Side-chain replacements in an antibody Fv against maltose O-acetyltransferase

The starting design is an antibody Fv modelled against maltose O-acetyltransferase from Actinomycetes. All structures and changes in binding here are computed, not measured.

Target: MRARSPEQLDHRLGYVSPIVHPAQLPLFVDYGDHITIGDRTFINCNLTALDVAPIVIGADCQLGPSVQLLTPIHPIEPQPRRDKLEGGRPITLGDNVWLGGGVIVCPGVTIGDNTVVGAGSVVTRDLPANVIAVGNPARVLRSI

Starting design: VH: EVQLVQSGPELKKPGASVKVSCKASGYTFMLYKINWVRQAPGQGLEWMGWIYPVDGEPTYADDFKGRFVFSLDTSVSTAYLQISSLKAEDTAVYYCERGAAIDNWGQGTLVTVSS VL: DIQVTQSPSSLSASVGDRVTITCITSTDIDDYLNWYQQKPGKVPKLLISGADVLQPGVPSRFSGSGSGTDFTLTISSLQPEDVATYYCLQNEETPYTFGQGTKVEIK

Predicted complex (target, then binder):
Amino acid sequence: MRARSPEQLDHRLGYVSPIVHPAQLPLFVDYGDHITIGDRTFINCNLTALDVAPIVIGADCQLGPSVQLLTPIHPIEPQPRRDKLEGGRPITLGDNVWLGGGVIVCPGVTIGDNTVVGAGSVVTRDLPANVIAVGNPARVLRSI
Amino acid sequence: EVQLVQSGPELKKPGASVKVSCKASGYTFMLYKINWVRQAPGQGLEWMGWIYPVDGEPTYADDFKGRFVFSLDTSVSTAYLQISSLKAEDTAVYYCERGAAIDNWGQGTLVTVSS
Amino acid sequence: DIQVTQSPSSLSASVGDRVTITCITSTDIDDYLNWYQQKPGKVPKLLISGADVLQPGVPSRFSGSGSGTDFTLTISSLQPEDVATYYCLQNEETPYTFGQGTKVEIK
Repeated sequence: MRARSPEQLDHRLGYVSPIVHPAQLPLFVDYGDHITIGDRTFINCNLTALDVAPIVIGADCQLGPSVQLLTPIHPIEPQPRRDKLEGGRPITLGDNVWLGGGVIVCPGVTIGDNTVVGAGSVVTRDLPANVIAVGNPARVLRSI
Repeated sequence: EVQLVQSGPELKKPGASVKVSCKASGYTFMLYKINWVRQAPGQGLEWMGWIYPVDGEPTYADDFKGRFVFSLDTSVSTAYLQISSLKAEDTAVYYCERGAAIDNWGQGTLVTVSS
Repeated sequence: DIQVTQSPSSLSASVGDRVTITCITSTDIDDYLNWYQQKPGKVPKLLISGADVLQPGVPSRFSGSGSGTDFTLTISSLQPEDVATYYCLQNEETPYTFGQGTKVEIK
């Protein structure tokens, strides 16, 4: 994981949002060029987006401060982990997703359109569209 | 409106291959896994696995590792299920379904395998 | 793999009866369980997600409960249009697993 200057991050993130605010600094990525961000999405400061596998964020999303999008996977078994075997599973956020501050999204998770995730939650499984989810692990609290 | 429209019924002989298509519309195809679900005649539902459009990587349930192949053509928002070396027990309706616990199912494709 | 045992395999009840269907899982799956309805000749329809979250447009006579390993779908007052086969699905971990289904009929 690398911290970067604002100028380096802008060039590396590959923003596709012509009319919305870029991510607030600081911002931490692995590669930066495996991240796609939809139009009008706002990302508050201190995002960590580890894009060993692709991270795709839809349009009109609101990401609170200190959100972590973590695609890397390491083996649970001791010896493969010592052998430095590593993978990644993509993270995708639909359109109009709101992640509260401090939300952690685990590898391979999809969060459906319009879903709200309460601050400090840890999303370990896919979440459907149009719900409010909270907790660690995050669970659907109700439909919107 | 989200829609998943599958290809029509297939009648095949044992040993042949079949490719079922599932065309998605009404949403950003790249953002959601596509599940495949099998239902043999008179039987229950069986999860076969998924494919994730963002990286094209499939995950298969154990019974479907081998002759069953998931693939995508993202340029036309379409997922495919290919079954090779067809057997009579492959006779079933095959459904595609948009993942993330979202209830959007294709209409199903009946594949009939008989001599 | 997580095994899911659904019971009963079939039932017959009168209009207005309370109907219960159960799913028991081999490991704790928290609340990662869905219930589906499949009417004859139709595609499956999601009724309940997350063990107890009723989907939009589903009649309020349907409810879900449970967490951990024991889950119940309840139809508080069975109606003629509820004739269908009902399935649970665990989606806590891959491979996802359906129960074998419960066929519900009217006497």

Numbering is sequential along each chain. Binder residues are marked VH or VL, and all others belong to the target. VH CDR-H1 and CDR-H2 lie across Pro54, Val56, Pro90 and Thr92 and reach Asp113 and Asp126, while CDR-H3 rests on Pro128. Acidic VL residues pair with Arg125 and Arg139.

Candidate 1 combines VH p.Leu31Ala, p.Val54Ala and p.Ala101His. These positions originally touch Val56, Thr92 and Gly94; Pro54, Pro90 and Thr92; and Pro128, respectively. The set seems to help predicted binding and becomes the current lead. VH Ala31 keeps a backbone hydrogen bond to Thr92, VH Ala54 retains Pro90, and VH His101 covers Asp126 and Pro128. VH Thr28 gains a hydrogen bond to Asp95 and VH Arg98 a salt bridge to Asp113, although some VL contacts lapse. The smaller side chains may let VH settle differently.

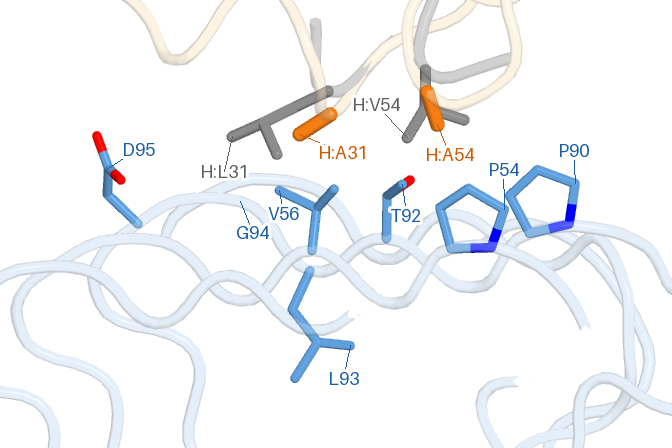
VH p.Leu31Ala and p.Val54Ala near Val56, Pro90 and Thr92, with old side chains gray, new ones orange and target residues blue. These views use one predicted model apiece and draw its polar contacts as dashes; the discussion ignores those that don't recur across predictions.

Candidate 2 carries VH p.Tyr32Lys and p.Tyr52Leu. VH Tyr32 lies on Gly94, Thr110 and Gly112 and hydrogen-bonds to Asp113; VH Tyr52 covers Pro90 and bonds to Thr92 and Thr110. The prediction is a large impairment, and the lead stands. No reliable pose emerges, perhaps because both rings and their hydroxyls disappear together.

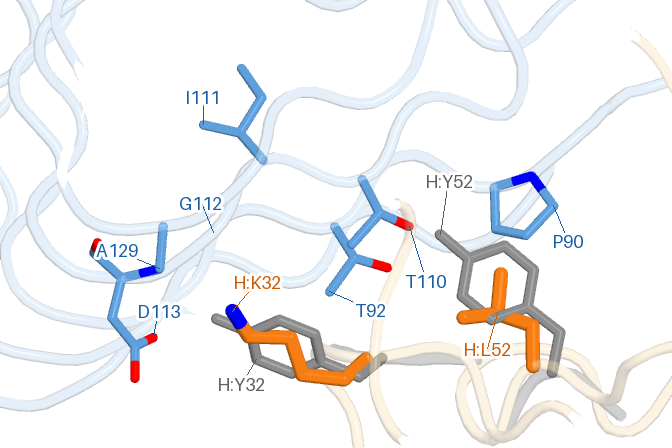
VH p.Tyr32Lys and p.Tyr52Leu near Pro90, Thr92 and Asp113.

Candidate 3 makes VH p.Asp55Val, p.Arg98Lys and p.Ile102Phe, at positions contacting Pro54 and Pro90, Asp113, and Ala129, respectively. It appears to compromise modelled binding severely and is dropped. The Fv cannot be placed with confidence. Lysine might reproduce arginine's salt bridge poorly, but the cause is unresolved.

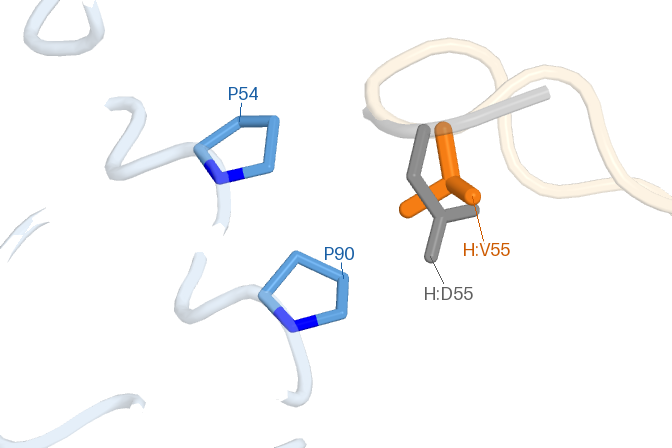
VH p.Asp55Val beside Pro54 and Pro90.

Candidate 4 pairs VL p.Val53Leu with p.Glu92Tyr. The valine rests on Val140, while the glutamate has no stable contact in the current lead. Predicted affinity rises, and both replacements are kept. VL Leu53 only grazes the Val140 area, but VL Tyr92 lies against Arg125 and hydrogen-bonds to it. An aromatic ring suits arginine's flat guanidinium group, which may explain the gain.

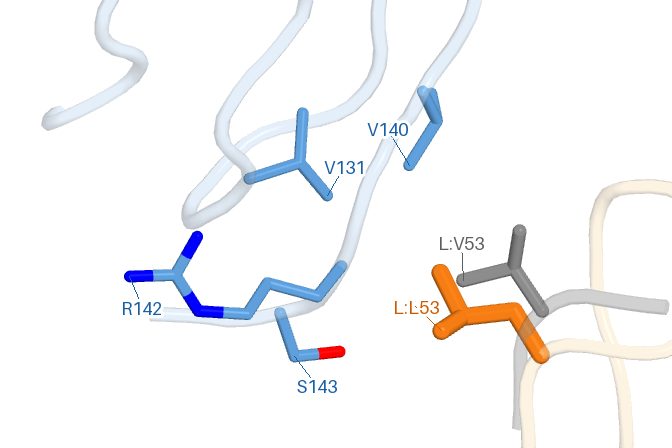
VL p.Val53Leu near Val131, Val140, Arg142 and Ser143.

Candidate 5 introduces VH p.Ala31Thr, p.Tyr52Asn and p.Asp55Gly. The alanine's backbone bonds to Thr92, the tyrosine engages Pro90, Thr92 and Thr110, and the aspartate rests on Pro54 and Pro90. The model returns greatly impaired binding, leaving the lead unchanged. VH Thr31 keeps the bond and adds Gly94, but VH Asn52 and VH Gly55 hardly reach the prolines, and VH Met30 leaves Val56. Lost nonpolar coverage is a likely cause.

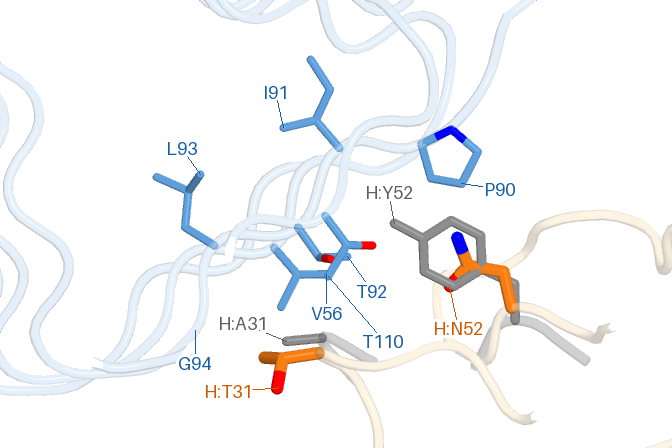
VH p.Ala31Thr and p.Tyr52Asn near Pro90, Thr92 and Gly94.

Candidate 6 combines VH p.Met30Asn, p.Tyr32Lys and p.Tyr52Lys, replacing the residue on Val56 and the tyrosines bonded to Asp113 and Thr92. It is predicted to bind far more loosely and is discarded. No dependable pose results. Polar and charged groups probably suit the Val56 and Pro90 surface poorly.

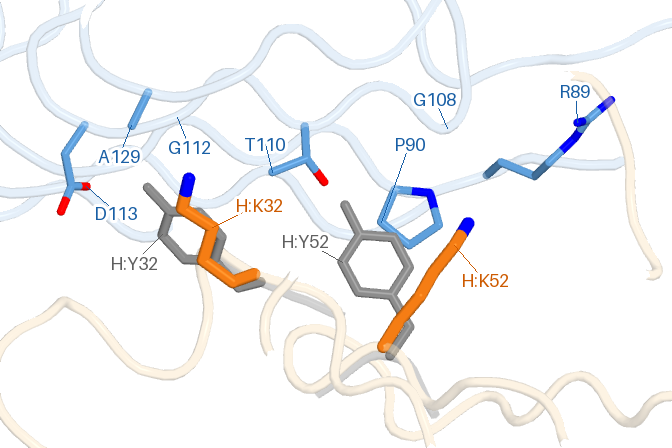
VH p.Tyr32Lys and p.Tyr52Lys overlaid on the earlier design's pose, near Pro90, Thr110 and Asp113.

Candidate 7 carries VH p.Lys33Arg and p.Ala100Pro. The lysine bonds to the Gly108 backbone and pairs with Asp126, which the alanine also touches. The pair seems to help predicted binding and forms the new lead. VH Arg33 preserves both interactions and adds a hydrogen bond to Thr110, while VH Pro100 touches Thr110 and Asp126. Arginine's extra donors and proline's rigid ring could both contribute.

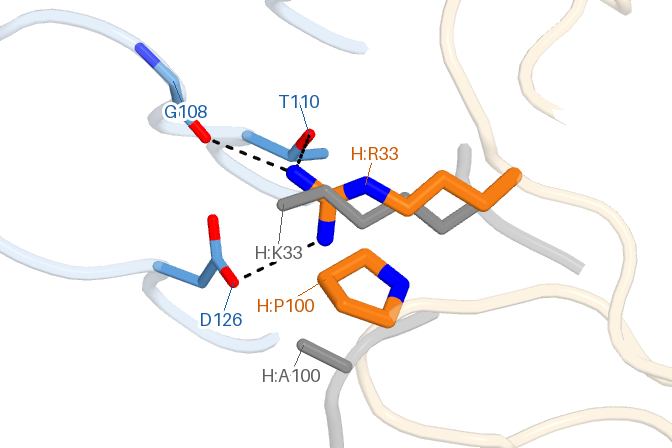
VH p.Lys33Arg and p.Ala100Pro near Gly108, Thr110 and Asp126.

Candidate 8 makes VH p.Asp55Tyr, beside Pro54 and Pro90, and VL p.Leu53Gln, where the leucine now rests on Val140. A large impairment is predicted, so neither is retained. The pose is uncertain. Added bulk by the prolines or a polar amide by the valine could be responsible.

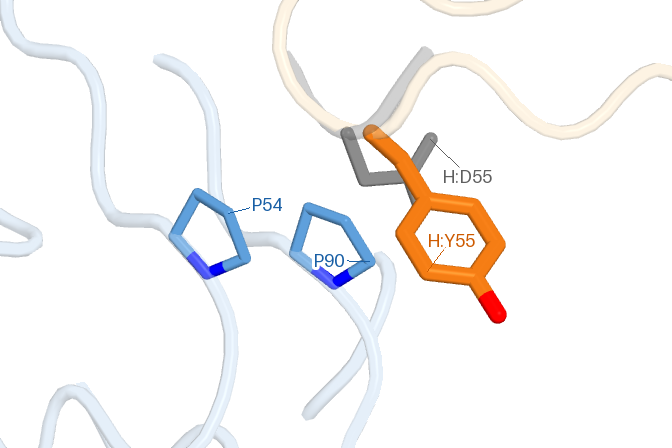
VH p.Asp55Tyr overlaid on the earlier design's pose, beside Pro54 and Pro90.

Candidate 9 pairs VH p.Arg33Glu with VL p.Asp31Glu. The arginine engages Gly108, Thr110 and Asp126, whereas the aspartate has no lasting contact. This appears to compromise computed binding heavily, and the lead holds. VH Glu33 merely brushes Thr110, VL Glu31 stays unengaged, and VH Met30 and VH Tyr52 lose contacts. Reversing the charge opposite Asp126 is the likeliest cause.

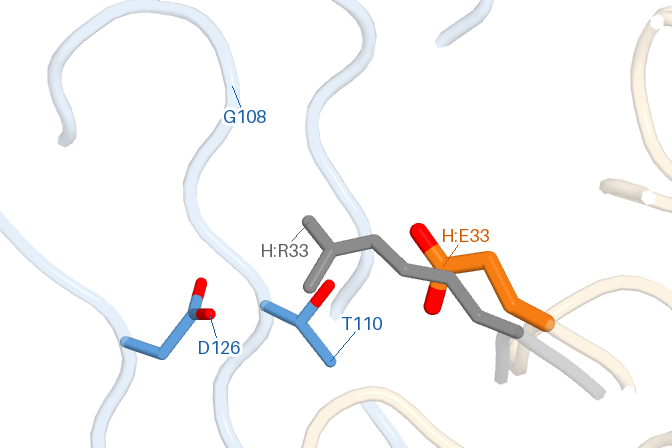
VH p.Arg33Glu near Gly108, Thr110 and Asp126.

Candidate 10 introduces VH p.Asp55Trp and p.His101Trp, at positions covering Pro54 and Pro90, and Asp126 to Pro128. Predicted affinity falls, and the pair is set aside. VH Trp55 adds Ala53 and VH Trp101 bonds to the Leu127 backbone, while VH Ala54 leaves Pro90. These mostly added contacts do not explain the decline.

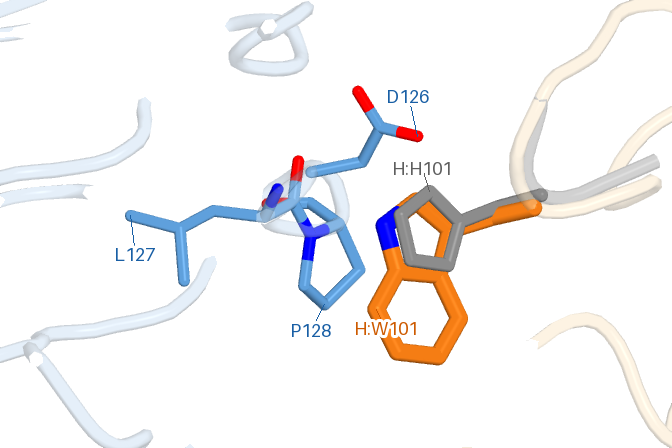
VH p.His101Trp beside Asp126, Leu127 and Pro128.

Candidate 11 carries VL p.Leu53Tyr and p.Tyr92Val, replacing the partners of Val140 and Arg125. Modelled binding is much impaired, and the lead stays. No trustworthy pose is found. Valine lacks a ring to lay against Arg125, and tyrosine may be too large beside Val140.

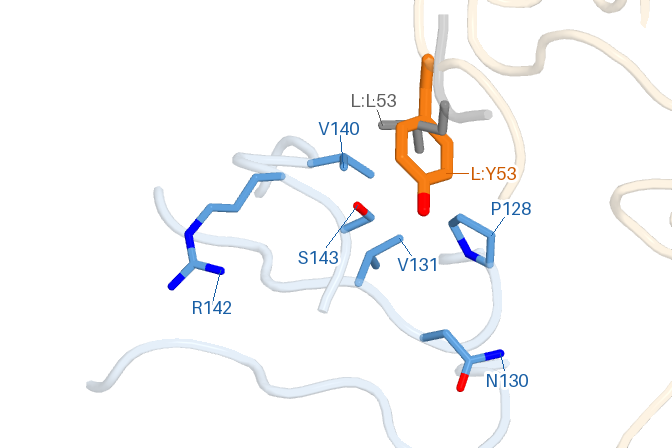
VL p.Leu53Tyr near Val131, Val140 and Arg142.

Candidate 12 combines VH p.Met30Leu and p.Tyr52Met with VL p.Tyr32Gln. The old residues contact Val56; Pro90, Thr92 and Thr110; and Arg125 and the Asp126 backbone, respectively. The binder is predicted to be tighter and becomes the current lead. VH Leu30 stays on Val56, VH Met52 covers Pro90 and Thr92 without the tyrosine's hydrogen bonds, and VL Gln32 makes no stable contact. The contacts do not account for the gain, but they suggest that the hydroxyl at VH 52 is dispensable.

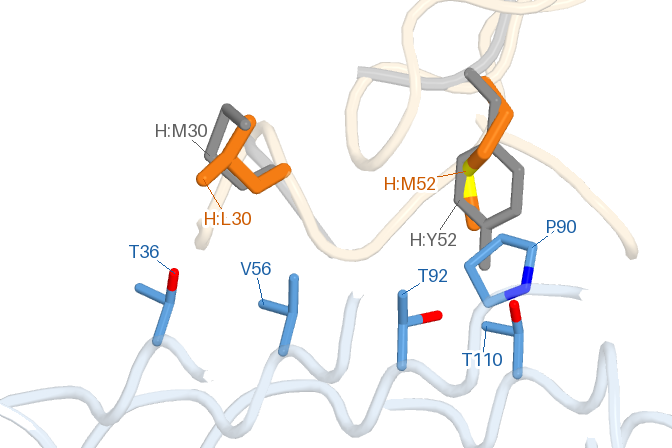
VH p.Tyr52Met and p.Met30Leu near Val56, Pro90 and Thr92.

Candidate 13 makes VH p.Ala31Met and p.Tyr32Phe with VL p.Asp30Thr. The old residues hydrogen-bond to Thr92 and Asp113 and pair with Arg139, respectively. The set seems to hurt predicted binding greatly and is dropped. Its placement is unreliable, possibly because a hydroxyl and a salt bridge are removed together.

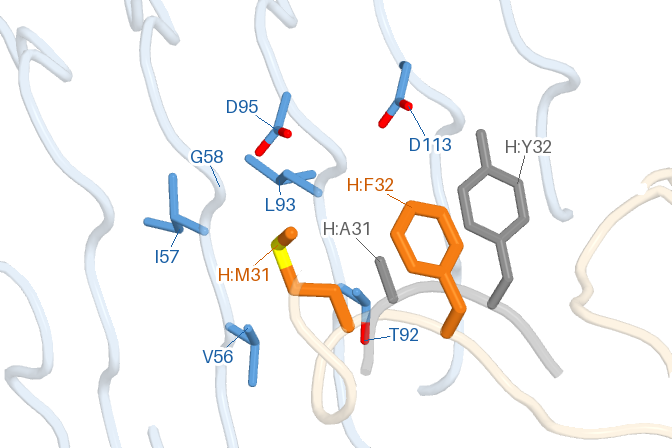
VH p.Ala31Met and p.Tyr32Phe near Val56, Thr92 and Asp113.

Candidate 14 introduces VH p.Leu30Trp with VL p.Asp30Pro and p.Tyr92Ser, replacing the partners of Val56, Arg139 and Arg125. The prediction is a severe impairment, and the lead stands. No pose is well supported. Weakened contact with both arginines is a plausible cause, as is crowding at Val56.

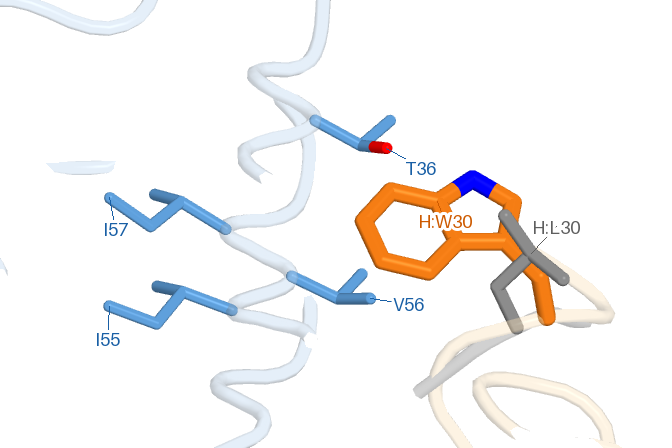
VH p.Leu30Trp overlaid on the earlier design's pose, near Thr36 and Val56.

Candidate 15 carries VH p.Tyr32Phe and p.Ala54Leu with VL p.Tyr92Arg. The tyrosines engage Asp113 and Arg125, and the alanine only skims the Pro54 area. It appears to compromise predicted binding sharply and is not kept. VH Phe32 retains packing but loses the hydrogen bonds to Asp113. VH Leu54 covers Pro54, Val56 and Pro90 as VH Asp55 leaves the prolines, and VL Arg92 puts a positive charge near Arg125. Repulsion and the lost bonds probably outweigh the new packing.

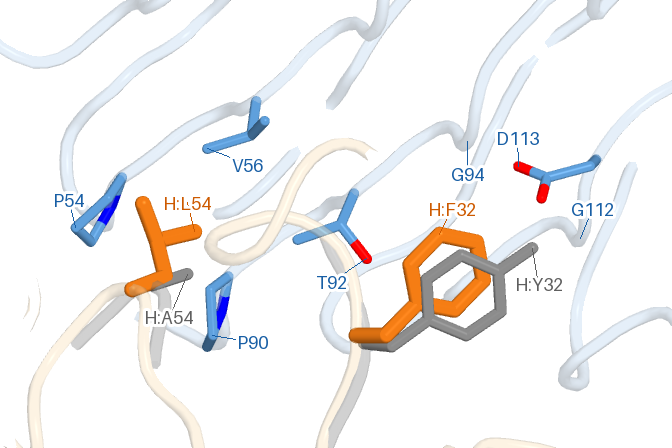
VH p.Tyr32Phe and p.Ala54Leu near Pro54, Pro90 and Asp113.

The best design overall is candidate 12, which accumulates the replacements of candidates 1, 4, 7 and 12. It has a confidently modelled interface and is predicted to bind far better than the start.

Final design: VH: EVQLVQSGPELKKPGASVKVSCKASGYTFLAYRINWVRQAPGQGLEWMGWIMPADGEPTYADDFKGRFVFSLDTSVSTAYLQISSLKAEDTAVYYCERGPHIDNWGQGTLVTVSS VL: DIQVTQSPSSLSASVGDRVTITCITSTDIDDQLNWYQQKPGKVPKLLISGADLLQPGVPSRFSGSGSGTDFTLTISSLQPEDVATYYCLQNYETPYTFGQGTKVEIK

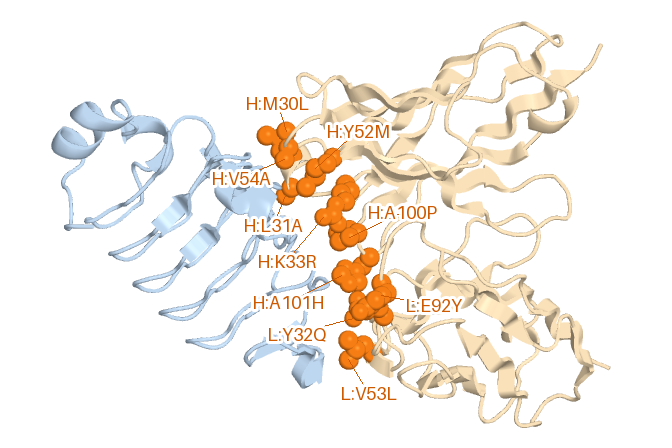
The final complex, with the target pale blue, the binder pale orange and side chains that differ from the start as orange spheres.

Because no replacement is tested alone, preferences at single positions remain inferences. At the target's acidic sites, the predictions favor tyrosine at VH 32 and arginine at VH 98 for Asp113, and arginine at VH 33 for Asp126 and the Gly108 backbone, with VH Pro100 and VH His101 packed nearby. Across Val56, Pro90 and Thr92 they favor leucine at VH 30, methionine or tyrosine at VH 52, alanines at VH 31 and VH 54, and a retained VH Asp55. On the VL side they favor aspartates at VL 30 and VL 31 for Arg139, tyrosine at VL 92 for Arg125, and leucine at VL 53 for Val140. They argue against an acid facing Asp126, a base facing Arg125, loss of the VH Tyr32 hydroxyl, short or charged residues at VH 52, and bulky aromatics at VH 30, VH 55 or VL 53.